Designing a nanobody against a cupin domain-containing protein

The target, a cupin domain-containing protein: MDLLQGDDVLDDVLFVSLEEVCESEPFSGFKVRFVHTRFMTLAYWQVGAGSVLPVHRHPHEQVMNVVKGKFELTIENATRRLESGVVAVIPPDAEHYGRAITDCFIIDVFYPIREDLV

The starting binder, a nanobody: EVQLVESGGGLVQPGGSLRLSCAASGFTLRGATAAWFRQAPGKEREFVAESQFGGSPKYGASVVGRFTMSRDDSKNTVYLQMNSLRAEDTAVYYCAARVASPSLKLTDYWGQGTLVTVSS

Predicted starting complex, target first:
Amino acid sequence: MDLLQGDDVLDDVLFVSLEEVCESEPFSGFKVRFVHTRFMTLAYWQVGAGSVLPVHRHPHEQVMNVVKGKFELTIENATRRLESGVVAVIPPDAEHYGRAITDCFIIDVFYPIREDLV
Amino acid sequence: EVQLVESGGGLVQPGGSLRLSCAASGFTLRGATAAWFRQAPGKEREFVAESQFGGSPKYGASVVGRFTMSRDDSKNTVYLQMNSLRAEDTAVYYCAARVASPSLKLTDYWGQGTLVTVSS
Repeated sequence: MDLLQGDDVLDDVLFVSLEEVCESEPFSGFKVRFVHTRFMTLAYWQVGAGSVLPVHRHPHEQVMNVVKGKFELTIENATRRLESGVVAVIPPDAEHYGRAITDCFIIDVFYPIREDLV
Repeated sequence: EVQLVESGGGLVQPGGSLRLSCAASGFTLRGATAAWFRQAPGKEREFVAESQFGGSPKYGASVVGRFTMSRDDSKNTVYLQMNSLRAEDTAVYYCAARVASPSLKLTDYWGQGTLVTVSS
């Protein structure tokens, strides 16, 4: 009787249960689970109201989707309040920072893979 | 490329006032936690004040009620207004800022410091 584990086929068809993904908290109030594919990184954030995303930049393009809640994001000199239905595209190396107005659930997509987080 | 430059230090009499400035370059200060620390000769570095994006300033117990931290985001600068100065406030005052690295680690940057001397 052979049993294949999902981890053994990571570069093929893959199903991931987020409940089984390790959670970390790189910034106070920003809890995250990462899913790394061959080409992309997805970040699944649970963010507490009032939590501050400190200013930073990275070479990866980032697409931020606020699925639930309201989040104020500044990219370079442009500030927007994000909520469901608004997608933020953060260009490579663009400085960004923000603050959660409410509790948020956020899905970030990075291209290429965030090897610095693997 | 990231720099913090303090200014405004000097000699002042007890009971006097002094305003320190810290100009930041290489990052947007509004998105960072900025702080003031001080170090008197032969003593450990002491927390003075901090300002977070979206929050009210916080102060060390030895300075609360006498010092006020503020900022001008349009000039990328933070200030420390020091009132009712005492001899024990004599120290080198350092500006610091905390920003995130690309690898999601917090990195602290420090200025070179400005000397404040409170003496009759």

Residues are numbered sequentially along each chain, not by an antibody scheme. Everything here, structures and binding effects alike, is computed, so however plausible it looks, none of it is measured.

The site combines target strands and loops with a short helix. From the binder's CDR1, Thr28 hydrogen-bonds to target Glu95, Arg30 to Tyr97, and Gly31 to the backbone of Val55. CDR2 rests on the strands around target Val52 and Tyr97. CDR3 lies against target Pro26, Phe27, Pro54 through His56, Arg114 and Leu117. Mutations always refer to binder residues.

We begin with Phe27→Ile in CDR1 and Gly54→Val in CDR2. The binder's Phe27 only grazes target Val55 and Glu95, and Gly54 brushes target Arg99. This mutant's affinity is estimated to be lower than that of the starting design, which remains the running best. No reliable pose emerges. Such faint contacts explain little, though either residue might help shape its loop.

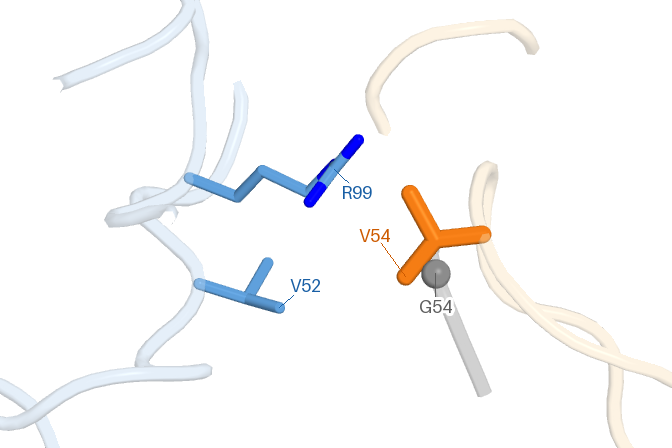
Gly54→Val with target Val52 and Arg99, showing, as in all close-ups, the old side chain in gray, the new one in orange and target residues in blue. In every panel, a dashed line is a polar contact in that particular model; the discussion ignores those that don't recur across predictions.

The next mutant combines Gly31→Ala with Ser103→Tyr. Gly31 makes a backbone-to-backbone hydrogen bond with target Val55, while Ser103 in CDR3 skims target Asp116 and Leu117. Under these mutations, the interface is predicted to weaken. The mutant cannot be placed with confidence. Both positions gain bulk, and either may lack room for it.

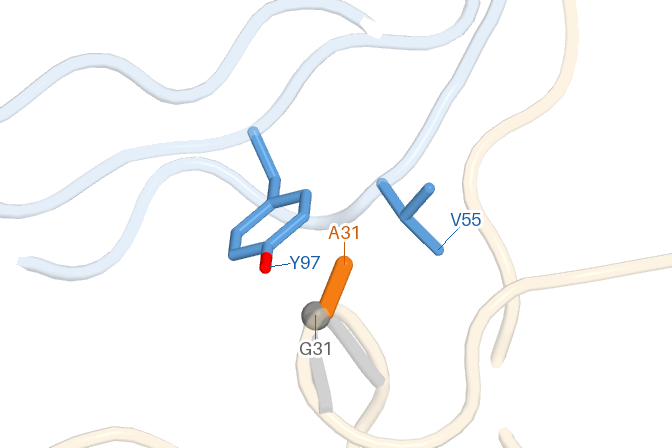
Gly31→Ala, laid onto the earlier design's pose, with target Val55 and Tyr97.

Now take Phe53→Leu and Leu104→Tyr. In CDR2, Phe53 lies on target Val52, Tyr97, Gly98 and Arg99; in CDR3, Leu104 touches target Pro26, Phe27 and Leu117. Introduce both and what you get is a predicted improvement in binding, so this becomes the running best. The binder's Leu53 keeps the same partners. Tyr104 adds target Phe34, Trp45 and His56 and hydrogen-bonds to Arg114, while binder Arg30 gains a salt bridge with target Glu72. A ring with a polar tip plausibly suits this aromatic pocket and its arginine, although the credit belongs to the pair.

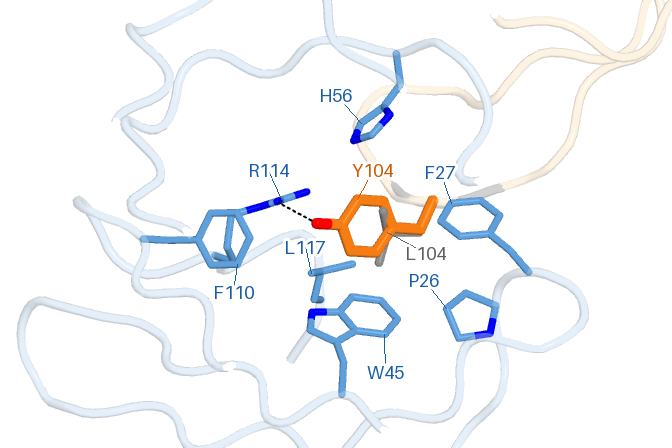
Leu104→Tyr with target Pro26, Phe27, Trp45, His56, Phe110, Arg114 and Leu117.

Phe27→Asn and Arg30→Met both alter CDR1. The binder's Phe27 is marginally in touch with target Val55 and Glu95. Arg30 has its salt bridge to target Glu72, and both hydrogen-bonds to and leans on Tyr97. The mutant's affinity is estimated to be far lower than that of the running best, and its pose is uncertain. Methionine cannot reproduce arginine's polar interactions, and asparagine may remove hydrophobic support from the loop.

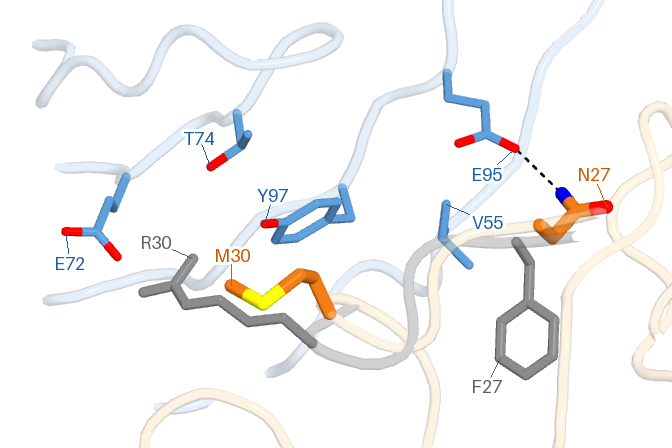
Arg30→Met and Phe27→Asn with target Val55, Glu72, Thr74, Glu95 and Tyr97.

Consider Thr28→Lys with Pro102→Glu. Thr28 hydrogen-bonds to target Glu95 through both backbone and side chain, and touches Tyr97. Pro102 sits against target His58, with a backbone hydrogen bond to Arg114. With these mutations, the interface is expected to become much weaker. There is no dependable pose to inspect. Lysine might seem a natural partner for glutamate, but it is probably too long to replace a close hydroxyl bond, and the new charge at 102 may also interfere.

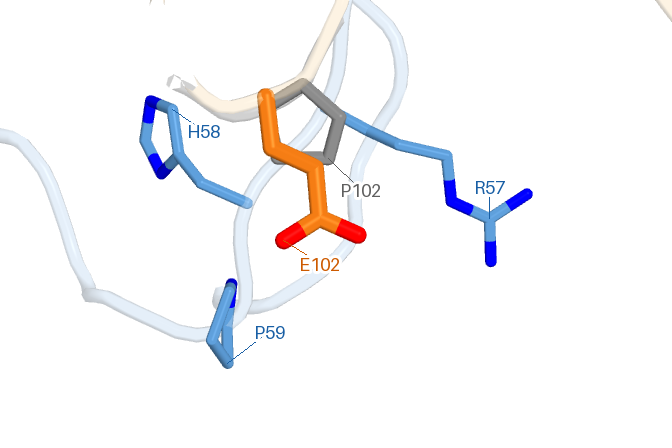
Pro102→Glu with target Arg57, His58 and Pro59.

Another mutant pairs Thr28→Ser with Gln52→Leu. Thr28 engages target Glu95 and Tyr97 as before, and Gln52 in CDR2 rests on target Val52. Make these mutations and the prediction is a steep decline in binding, with no trustworthy pose. Serine keeps the hydroxyl, so perhaps threonine's methyl group matters for fit, or perhaps leucine is the wrong shape for position 52.

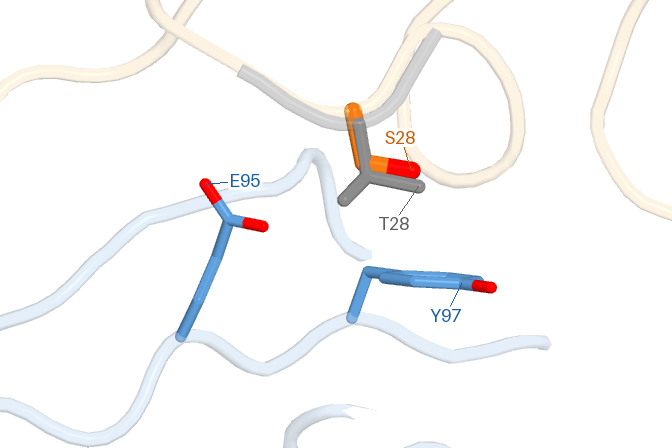
Thr28→Ser with target Glu95 and Tyr97.

Ser101→Thr and Ser103→Gly both lie in CDR3. Ser101 just reaches target His56, and Ser103 lightly touches target Arg114, Asp116 and Leu117. This mutant's affinity is estimated to be far higher than that of the running best, which it replaces. Thr101 makes no lasting contact, but Gly103 forms a backbone hydrogen bond to target Asp116, and Tyr104 now also presses against Arg114. Binder Gln52 loses target Val52, and Pro102 loses His58 and Arg114. Glycine may let the loop settle closer to the helix, though threonine could contribute by shaping it.

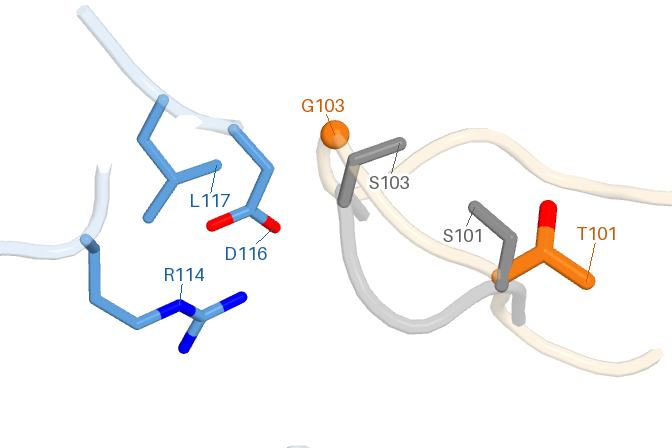
Ser103→Gly and Ser101→Thr with target Arg114, Asp116 and Leu117.

Next come Leu29→Ile and Ala100→Leu. Leu29 in CDR1 has no regular partner on the target. Ala100 in CDR3 touches target Phe27, Pro54 and His56 and pairs its backbone with that of Val55. Under these mutations, the modelled interface becomes stronger, and both are carried into the running best. Ile29 stays clear of the target, and Leu100 keeps alanine's partners. The contacts alone do not explain the gain, but leucine may cover this largely nonpolar patch more fully.

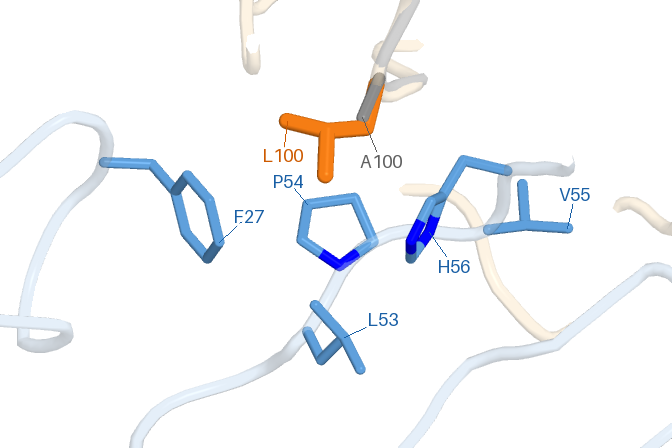
Ala100→Leu with target Phe27, Leu53, Pro54, Val55 and His56.

Gly31→Lys and Leu100→Asn alter the two residues that hydrogen-bond to the backbone of target Val55; Leu100 also covers target Phe27, Pro54 and His56. Introduce them and what you get is a large predicted decline in binding. The mutant finds no convincing pose. Lysine may crowd the backbone pairing, as alanine may have done, while asparagine offers a polar amide to a greasy surface.

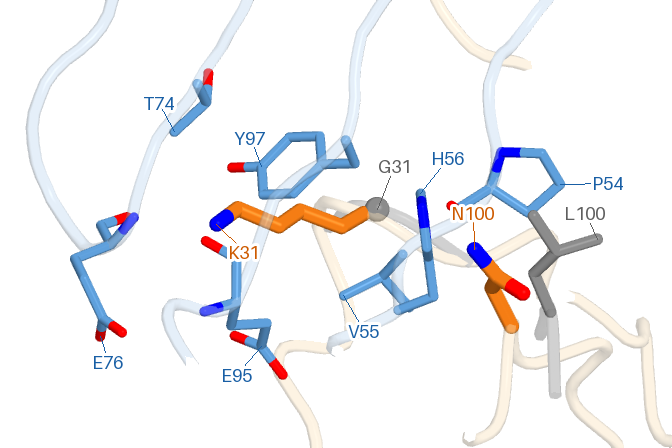
Leu100→Asn and Gly31→Lys, laid onto the earlier design's pose, with target Pro54, Val55, His56, Glu95 and Tyr97.

Now consider Leu100→Val with Gly103→Arg. Leu100 sits on target Phe27, Pro54 and His56 and bonds to Val55, and Gly103 bonds to target Asp116. The mutant's affinity is estimated to be well below that of the running best. Yet all these contacts survive, and Arg103 also lies against Asp116, so they do not account for the loss. Valine's branching next to the backbone may fit poorly, or arginine's bulk may strain the loop despite its complementary charge.

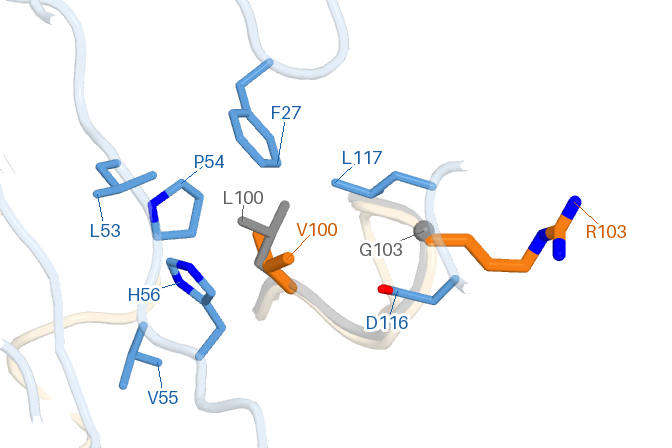
Leu100→Val and Gly103→Arg with target Phe27, Pro54, Val55, His56, Asp116 and Leu117.

Thr33→Ile in CDR1 and Thr107→Arg in CDR3 replace residues with no consistent target contact. Under these mutations, the interface is predicted to become neither stronger nor weaker, and the running best stands. Neither new side chain engages the target, which probably explains the indifference.

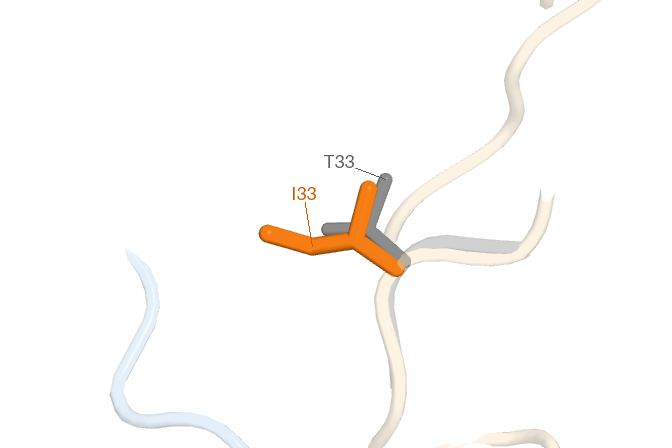
Thr33→Ile, with no target residue near enough to be drawn.

Thr33→Ile returns alongside Pro102→Ser. Thr33 is off the interface, and Pro102 now only brushes target Asp116. Introduce this pair and you get no appreciable shift in computed binding, so neither mutation is kept. Ile33 remains out of contact, and Ser102 brushes Asp116 as proline did. In this version of the loop, proline's rigidity seems dispensable.

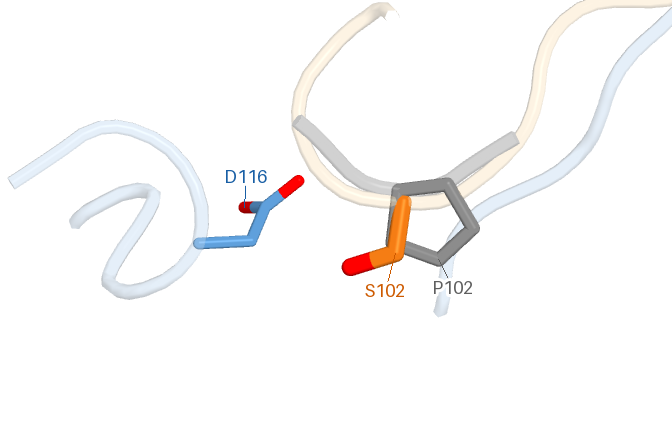
Pro102→Ser with target Asp116.

Gly54→Glu and Gly103→Tyr replace glycines, one grazing target Arg99 and the other hydrogen-bonded to target Asp116. This mutant's affinity is estimated to be much lower than that of the running best. Glu54 reaches Arg99 but also comes near the like charge of target Glu72. Tyr103 rests on Asp116 without the backbone bond. Binder Pro102 regains its bond to target Arg114, but Tyr104 loses its own, and binder Leu53 leaves target Gly98. Repulsion and a displaced CDR3 are both plausible causes.

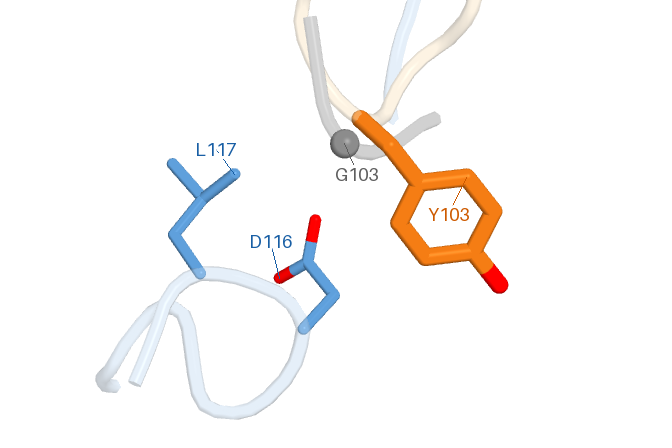
Gly103→Tyr with target Asp116 and Leu117.

Take the neighbouring mutations Gly103→Asn and Tyr104→Trp. Gly103 bonds to target Asp116, while Tyr104 fills the pocket of target Pro26, Phe27, Phe34, Trp45, Arg114 and Leu117 and hydrogen-bonds to Arg114. With both replaced, the interface is expected to weaken greatly. Asn103 touches Asp116 but loses the bond. Trp104 gains target Phe110 and a hydrogen bond to His56, giving up Pro26 and Arg114. Binder Pro102 recovers target His58 and Arg114, and binder Leu53 recovers Arg99. These new contacts apparently cannot repay the lost ones.

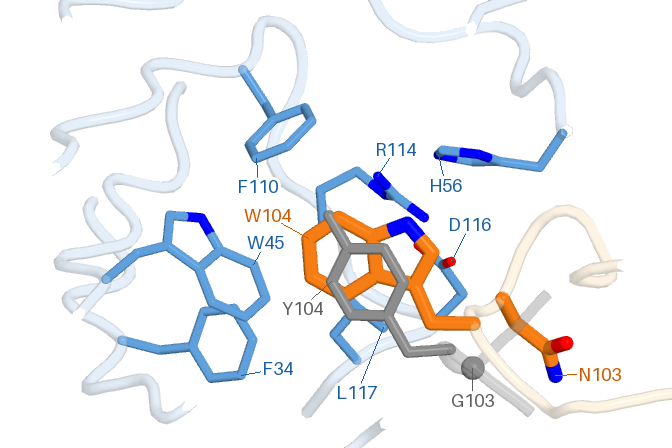
Tyr104→Trp and Gly103→Asn with target Phe34, Trp45, His56, Phe110, Arg114, Asp116 and Leu117.

Gly31→Pro is paired with Gly103→Asn. These glycines make backbone hydrogen bonds to target Val55 and Asp116, respectively. Introduce the two mutations and predicted binding falls sharply, leaving the pose unresolved. Proline restricts the backbone and has no amide hydrogen to donate. As with the other replacements at these positions, a side chain may simply be in the way.

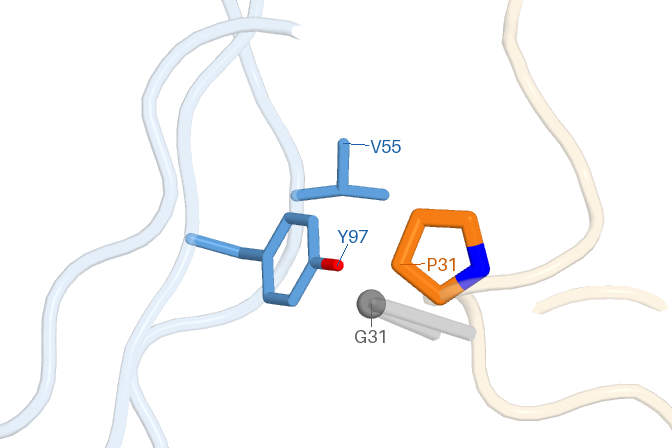
Gly31→Pro with target Val55 and Tyr97.

Now take Leu53→Ile and Leu106→Phe. The binder's Leu53 lies on target Tyr97 and Gly98, and Leu106 in CDR3 meets target Phe27. The mutant's affinity is estimated to be far below that of the running best. Ile53 trades target Gly98 for Val52, and Phe106 adds target Pro54. These modest differences leave the loss unexplained, although isoleucine's branching or the larger ring could spoil the fit.

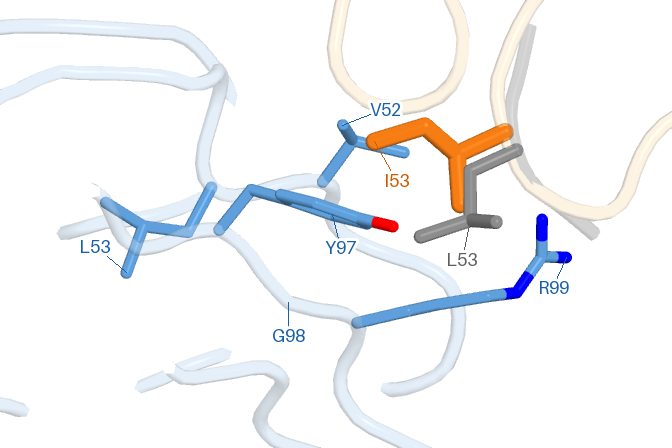
Leu53→Ile with target Val52, Leu53, Tyr97, Gly98 and Arg99.

The best design overall carries Leu29→Ile, Phe53→Leu, Ala100→Leu, Ser101→Thr, Ser103→Gly and Leu104→Tyr. It is predicted to bind far better than the starting design, and its interface is modelled with confidence.

Its sequence: EVQLVESGGGLVQPGGSLRLSCAASGFTIRGATAAWFRQAPGKEREFVAESQLGGSPKYGASVVGRFTMSRDDSKNTVYLQMNSLRAEDTAVYYCAARVLTPGYKLTDYWGQGTLVTVSS

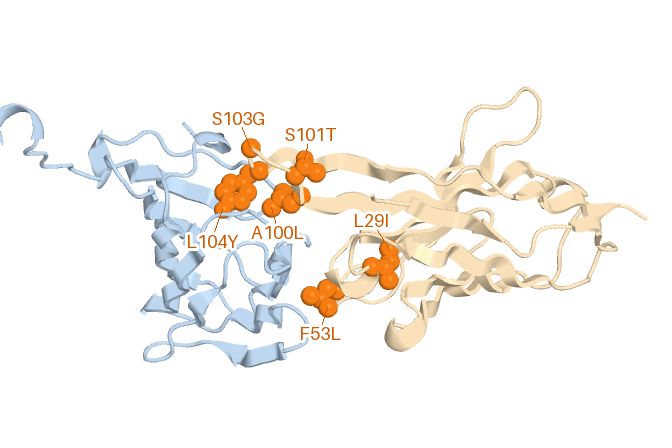
The whole final complex, with the target in pale blue, the binder in pale orange and side chains that differ from the start as orange spheres.

What does this target want from a binder? Since mutations came in pairs, preferences at single positions are inferences. In CDR3, the predictions favor tyrosine at 104, filling the target's aromatic pocket and bonding to Arg114, and glycine at 103, bringing the backbone to target Asp116. They favor leucine at 100 and 106, against target Phe27. Target Val55 is held through the backbones of binder Leu100 and Gly31, with binder Val99 alongside. In CDR1 and CDR2, they favor keeping Thr28 for target Glu95, Arg30 for Tyr97 and Gln52 for Val52, with leucine at 53 on Tyr97 and Gly98.

Binder positions 33, 102 and 107 appear tolerant of the mutations tried on the best design. The predictions argue against adding side chains at binder positions 31, 54 and 103, replacing binder Phe27, putting asparagine or valine at 100, and bringing negative charge near target Glu72. Here, larger side chains and extra contacts do not by themselves improve predicted binding.